Tuning a minibinder for a flavin reductase

The target is a flavin reductase from Eubacteriales: MAEFKNAEEMLKNYTTHGCFVVAGERPNVMTASWGFFGEMWGKKVVVVPVRDSRFTKGIIDEKQEFTLCVPFGDKYKKELLYCGTKSGRDCDKVKDLSLKITPAKKVNTYVIDGCGAYYECKVLQVMNFSGQEISPFVKKAYGEKPDYHNFYFAEIVEEY

The starting design is a minibinder of 77 residues: MTLEDTRSAFLFMMQNPDKFAKVKGGWIDGRHNRLLMRYKPGADADEVREFAEAFASRLFGTDDVEVEIEEVDPSDN

Backbone model:
């Protein structure tokens, strides 16, 4: 298995506090606080869930690239909350939070300085309910105006 | 593991929103059919393990899987 640098600490921070998902040219930033990492199909892959309602979804669908920037410890806790509750449709989160950004190395977007781990990602596949029968149980759980998850499976093409 | 098995596993997860809501993520080792699943504090570990095993079996296309579960520790906040 290809080993991720600091994989245990990274996964702990990602699944506890979340990370920044950065996409597009402005760029746009959202928070993701759960997902999977690992080796799939002979590649280093991340699986990031993105709800239908997130502004970031449209950007990733168009660009097919994004970065994950994982803060460690207490770093960026307030900024992660802000990026997880505000829409990039309505505000520019980089400006609002005075985040310092650096151009990514392999994908056409940015990383947010000061994080403990970085992953530059190219989308391989998106999996969602499209084309699937959705049971009454699932419809009830999501409610009448459902905000379904889309799973973005992406190859990690650079990490640091 | 195959793309079709991966689709089946993740659709299975999405079709079980009560269990899905407890998942925080994890590590997928497709070469050795190993899954680490991290889950929300306070969830029933036996229920999480059963769900993680069902997910892993689908994901890897075999019942011969190794599954580890790990509760997100509040002290890790």

The site centers on a target strand running from Gly35 to Met40, which pairs with the binder's first strand through backbone hydrogen bonds. Beside it lies a largely nonpolar surface, including target Trp34, Phe36, Trp41, Met127, Phe151 and Phe153, covered by the binder's first two helices. All the complexes here are computer models, so every structure and binding outcome is a prediction rather than a measurement. Each candidate makes one substitution in the parent sequence, the best binder so far.

The first candidate changes Gln15 to Asp in the binder's first helix, where the glutamine rests against target Phe129. It is predicted to bind about as well as the parent sequence, which stays unchanged. The aspartate hydrogen-bonds to target Ser135 and touches Val138, apparently an even trade for leaving Phe129.

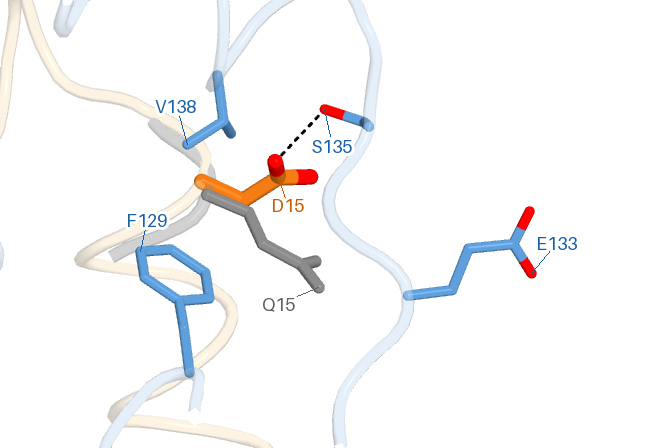
Gln15 to Asp, with the old side chain in gray, the new one in orange, and target Phe129, Glu133, Ser135 and Val138 in blue. Dashes in these pictures mark polar contacts in a single prediction; the text goes by what most predictions agree on, which may be fewer bonds.

Met13 to Phe, in the same helix, replaces a side chain that touches target Phe36. Predicted binding hardly moves, and the methionine stays. The ring reaches target Trp34 and Phe151 as well as Phe36, but binder Phe20 loses its contact with Phe151, so the two rings may compete for space.

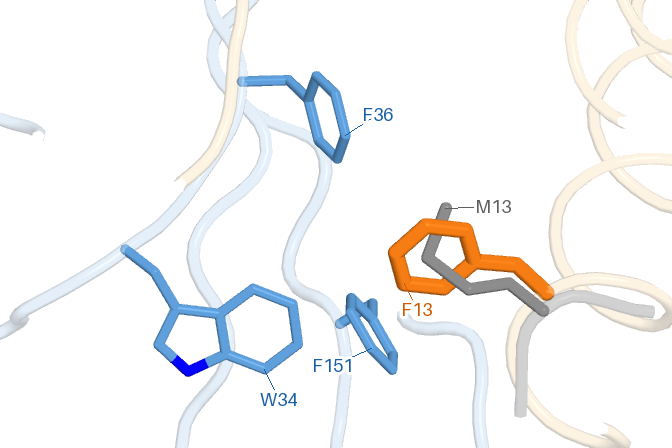
Met13 to Phe beside target Trp34, Phe36 and Phe151.

Phe20 to Met alters the second helix, where the ring lies against target Trp34, His149 and Phe151. This candidate is predicted to bind better and becomes the parent sequence. Methionine keeps the Trp34 and His149 contacts, and binder Met13 now reaches Trp34 too. A flexible chain may fit among these aromatic residues more easily than a rigid ring, leaving room for its neighbor.

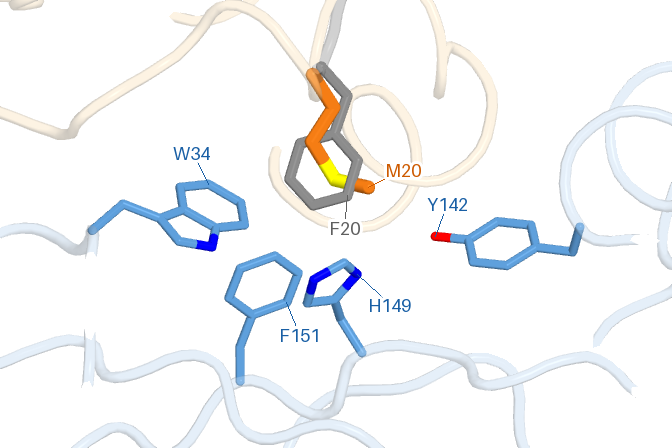
Phe20 to Met among target Trp34, Tyr142, His149 and Phe151.

Gln15 to Asp returns with Met20 in place, again replacing a contact with target Phe129. The prediction is level with the new parent sequence, so Gln15 remains. This time the aspartate touches only target Val138, without the hydrogen bond to Ser135.

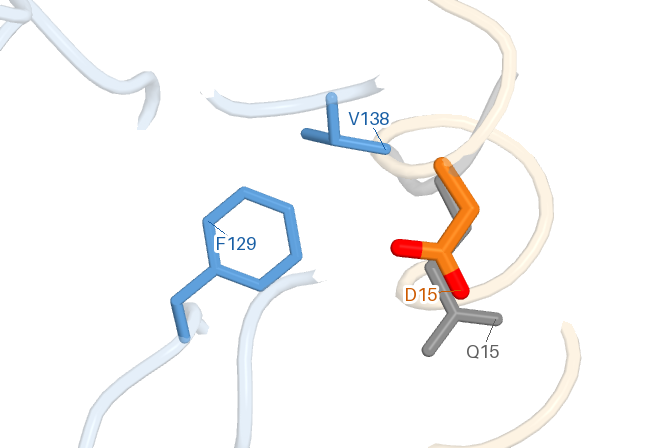
Gln15 to Asp near target Phe129 and Val138.

Thr6 to Leu enlarges a first-helix residue nestled against target Trp41, Met127 and Phe153. The candidate is predicted to bind about the same and is set aside. Leucine meets the same partners. Binder Arg7 gains contacts, including a salt bridge to target Glu133, while binder Met1, Leu11 and Met14 lose some, and these shifts may cancel.

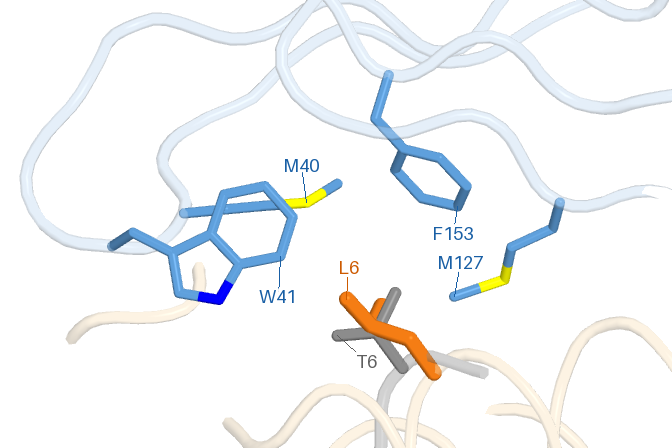
Thr6 to Leu with target Met40, Trp41, Met127 and Phe153.

A turn earlier, Leu3 to Ile moves the branch point of a side chain touching target Trp41. Expected binding is essentially unchanged, and Leu3 is retained. Isoleucine touches the same tryptophan, suggesting that either nonpolar shape serves.

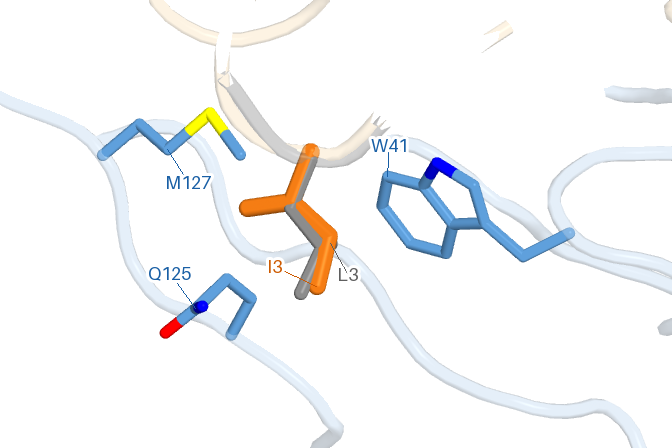
Leu3 to Ile near target Trp41, Gln125 and Met127.

Trp27 to Tyr falls in the binder's pairing strand, where the tryptophan contacts target Met1, Phe4, Ala7, Leu11, Phe37 and Gly38. The result is predicted to bind better, and Tyr27 joins Met20 in the parent sequence. Tyrosine gives up Ala7 and Leu11 but keeps the rest, while binder Pro17 gains target Tyr142 and binder Leu35 gains target Phe36. The local contacts alone do not explain the gain; perhaps the smaller ring lets the whole binder settle more comfortably.

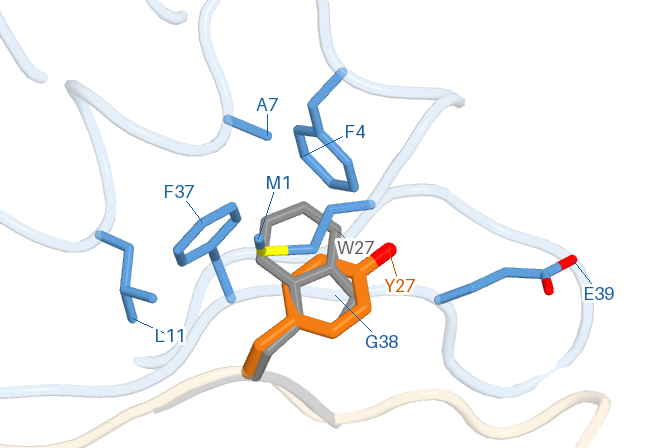
Trp27 to Tyr with target Met1, Phe4, Ala7, Leu11 and Phe37 through Glu39.

Next door, Ile28 to Val shortens a residue that touches target Phe36 and Met40 and makes backbone hydrogen bonds with Phe37 and Glu39. It is predicted to bind no better or worse, so Ile28 stays. Valine preserves all these interactions, as might be expected of another branched residue suited to strands.

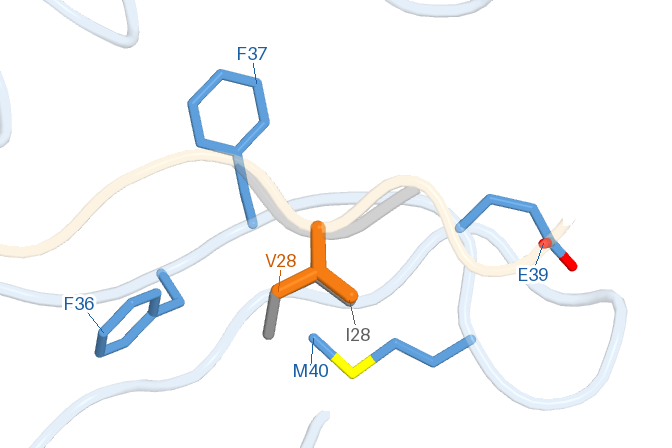
Ile28 to Val alongside target Phe36, Phe37, Glu39 and Met40.

In the following loop, Arg31 to Lys replaces a residue that forms salt bridges with target Glu3 and Glu39. Modeled binding is similar, and the arginine is kept. Lysine lies against Glu39 with a backbone hydrogen bond but forms neither bridge, hinting that those charge pairs contribute little.

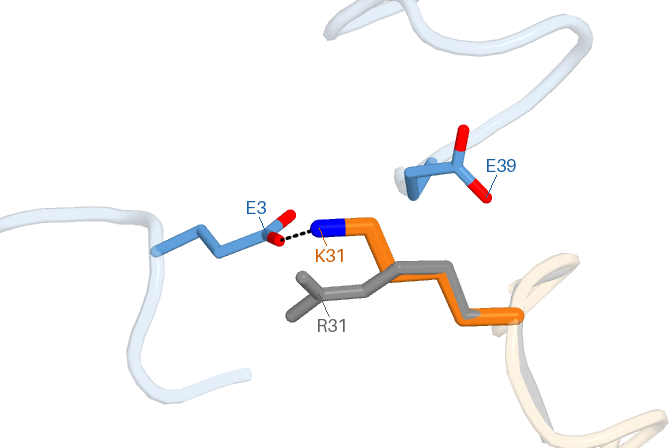
Arg31 to Lys near target Glu3 and Glu39.

Met37 to Leu changes a second-strand residue that reaches target Phe36. The candidate is predicted to bind much like the parent sequence and is not adopted. Leucine makes no lasting target contact, binder Val23 and Leu35 also lose Phe36, and binder Met13 loses target Trp34. The contacts do not explain why this costs so little.

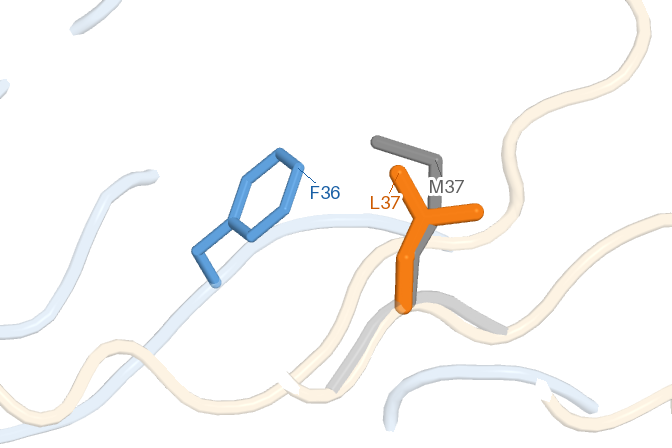
Met37 to Leu beside target Phe36.

Arg31 to Asn removes the positive charge that pairs with target Glu3 and Glu39. Predicted binding holds steady, and Arg31 again remains. Asparagine hydrogen-bonds to Glu39. Together with the lysine result, this suggests that several polar side chains can serve here.

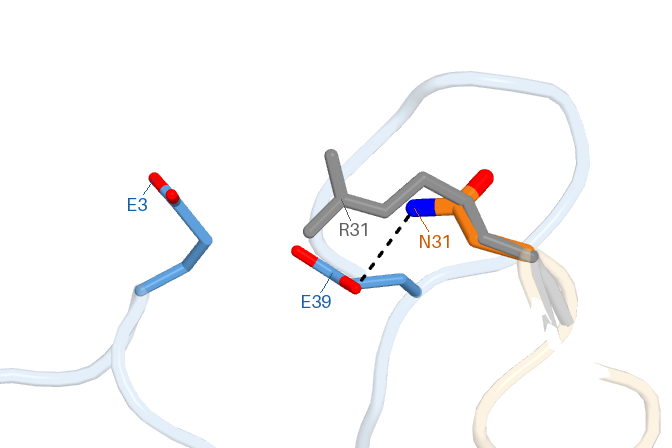
Arg31 to Asn near target Glu3 and Glu39.

Gln15 to Phe puts an aromatic ring where the glutamine meets target Phe129. It is predicted to bind about equally well, leaving the parent sequence as it is. The ring touches both target Phe129 and Val138, with mixed gains and losses elsewhere. Since amide, acid and aromatic side chains fare alike, the position seems permissive.

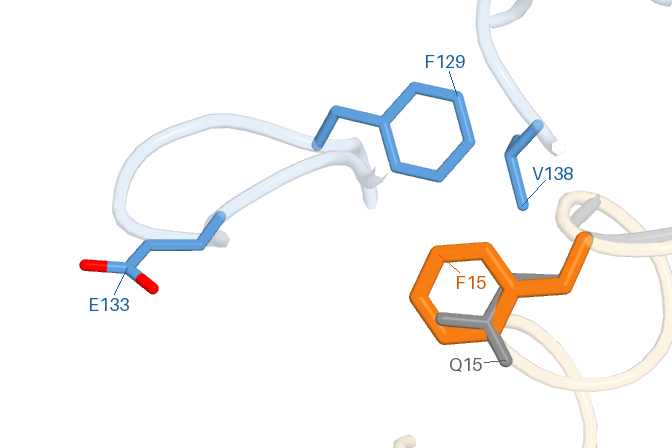
Gln15 to Phe with target Phe129, Glu133 and Val138.

Met14 to Val shortens the adjacent helix residue, which contacts target Asn128, Phe129 and Phe151. No clear change in binding is predicted, and Met14 stays. Valine keeps both phenylalanines, exchanges Asn128 for Ile134 and makes a backbone hydrogen bond to target Tyr142. Neighboring contacts shift both ways, perhaps balancing out.

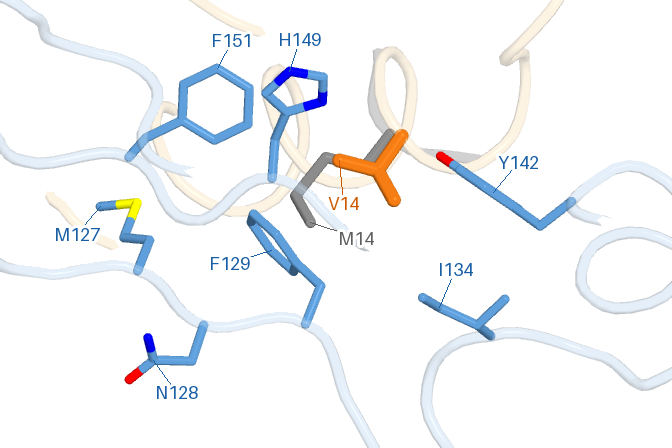
Met14 to Val among target residues including Asn128, Phe129, Ile134, Tyr142 and Phe151.

Glu50 to Ala removes a charge from the third helix, at a position with no persistent target contact. The prediction is about the same, and the substitution is dropped. Alanine also stays clear of the target, which is the likely reason.

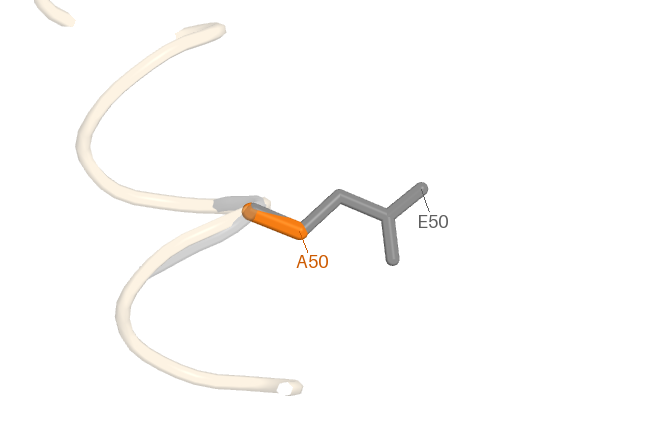
Glu50 to Ala, with no target residue close enough to show.

Phe10 to Glu puts an acid in the first helix, where the ring sits against target Phe36, Val47, Phe151 and Phe153. This candidate is predicted to bind about as well as the parent sequence, which keeps Phe10. Glutamate retains Phe151 and Phe153 and adds Met127, but loses Phe36 and Val47. A charge on such a greasy surface is usually costly, and the contacts leave this tolerance unexplained.

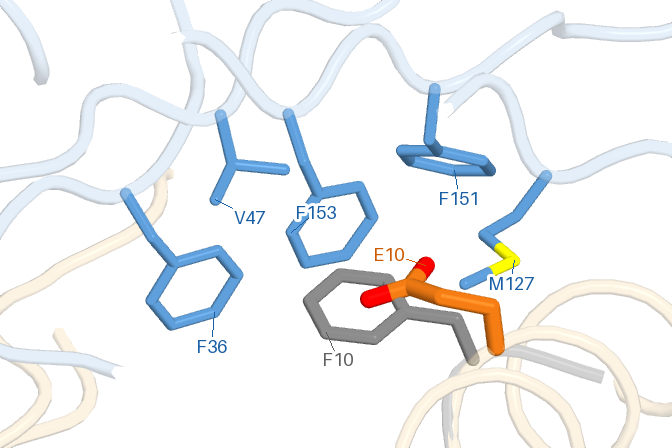
Phe10 to Glu with target Phe36, Val47, Met127, Phe151 and Phe153.

Phe55 to Trp enlarges a third-helix ring that touches target Phe36. Computed binding is comparable, so Phe55 remains. Tryptophan meets the same partner while binder Leu35 loses it, and the extra bulk appears to add nothing useful.

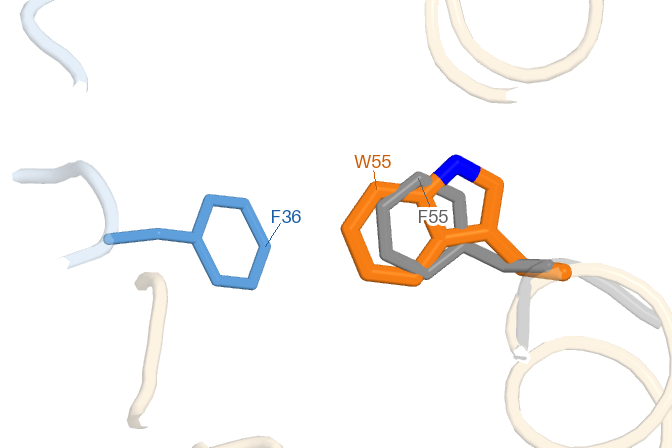
Phe55 to Trp beside target Phe36.

Asp18 to Asn neutralizes a second-helix residue that only grazes target Phe137. It is predicted to bind about the same and is not carried forward. Asparagine's contact is just as faint, so charge probably matters little here.

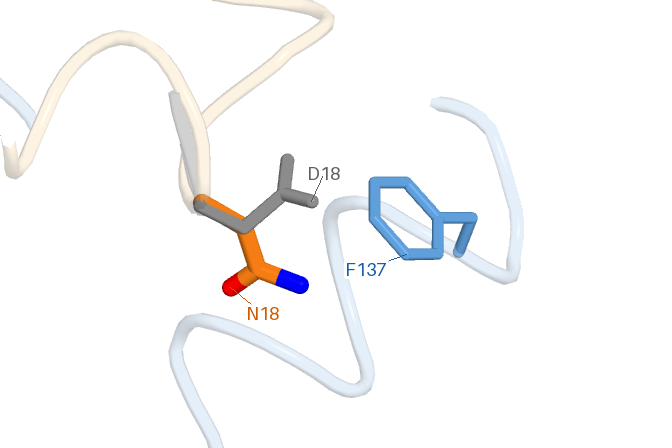
Asp18 to Asn near target Phe137.

His32 to Asn changes a loop residue with no stable hold on the target. Predicted binding stays level, and His32 is kept. Binder Asp18 moves against target Phe137, but the asparagine itself finds no steady partner, which fits the neutral result.

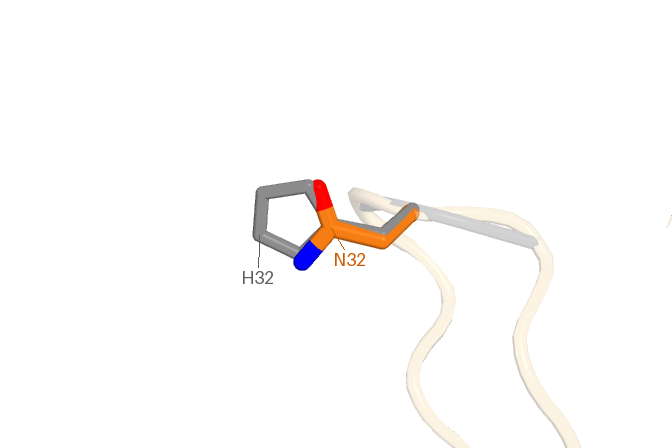
His32 to Asn, with no target residue near enough to draw.

The best design carries Phe20 to Met and Trp27 to Tyr: MTLEDTRSAFLFMMQNPDKMAKVKGGYIDGRHNRLLMRYKPGADADEVREFAEAFASRLFGTDDVEVEIEEVDPSDN

It is predicted to bind far better than the starting design, and its interface is modeled with confidence.

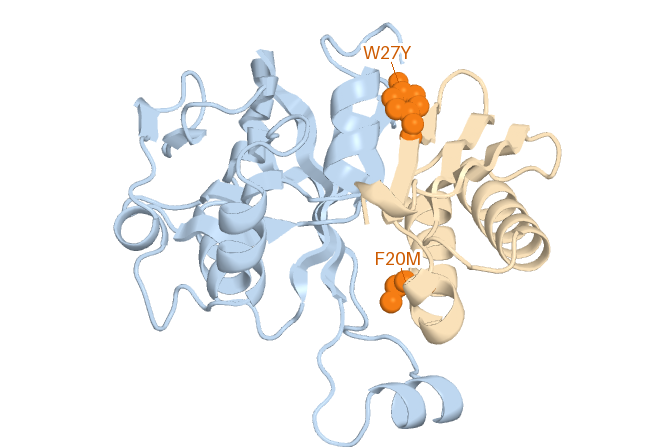
The final complex, with the target in pale blue, the binder in pale orange, and binder Met20 and Tyr27 as orange spheres.

The predictions favor a binder that pairs its backbone, through positions 24, 26, 28 and 30, with target Gly35, Phe37 and Glu39, and covers the neighboring aromatic surface with mostly nonpolar side chains. Binder Phe10, Met13, Met14 and Ile28 supply much of that cover, although each tolerates the replacement tried. The clearest preferences are for flexible methionine at position 20, against target Trp34 and His149, and for tyrosine at position 27, against target Phe4 and Phe37.

The choices to avoid are the bulkier Phe20 and Trp27, which are predicted to bind worse despite their broad contacts. Added bulk at binder positions 6, 13, 15 and 55 brings no predicted benefit, nor does removing charge at 18, 31 or 50. In these models, the target seems to reward a comfortable fit more than a larger side chain.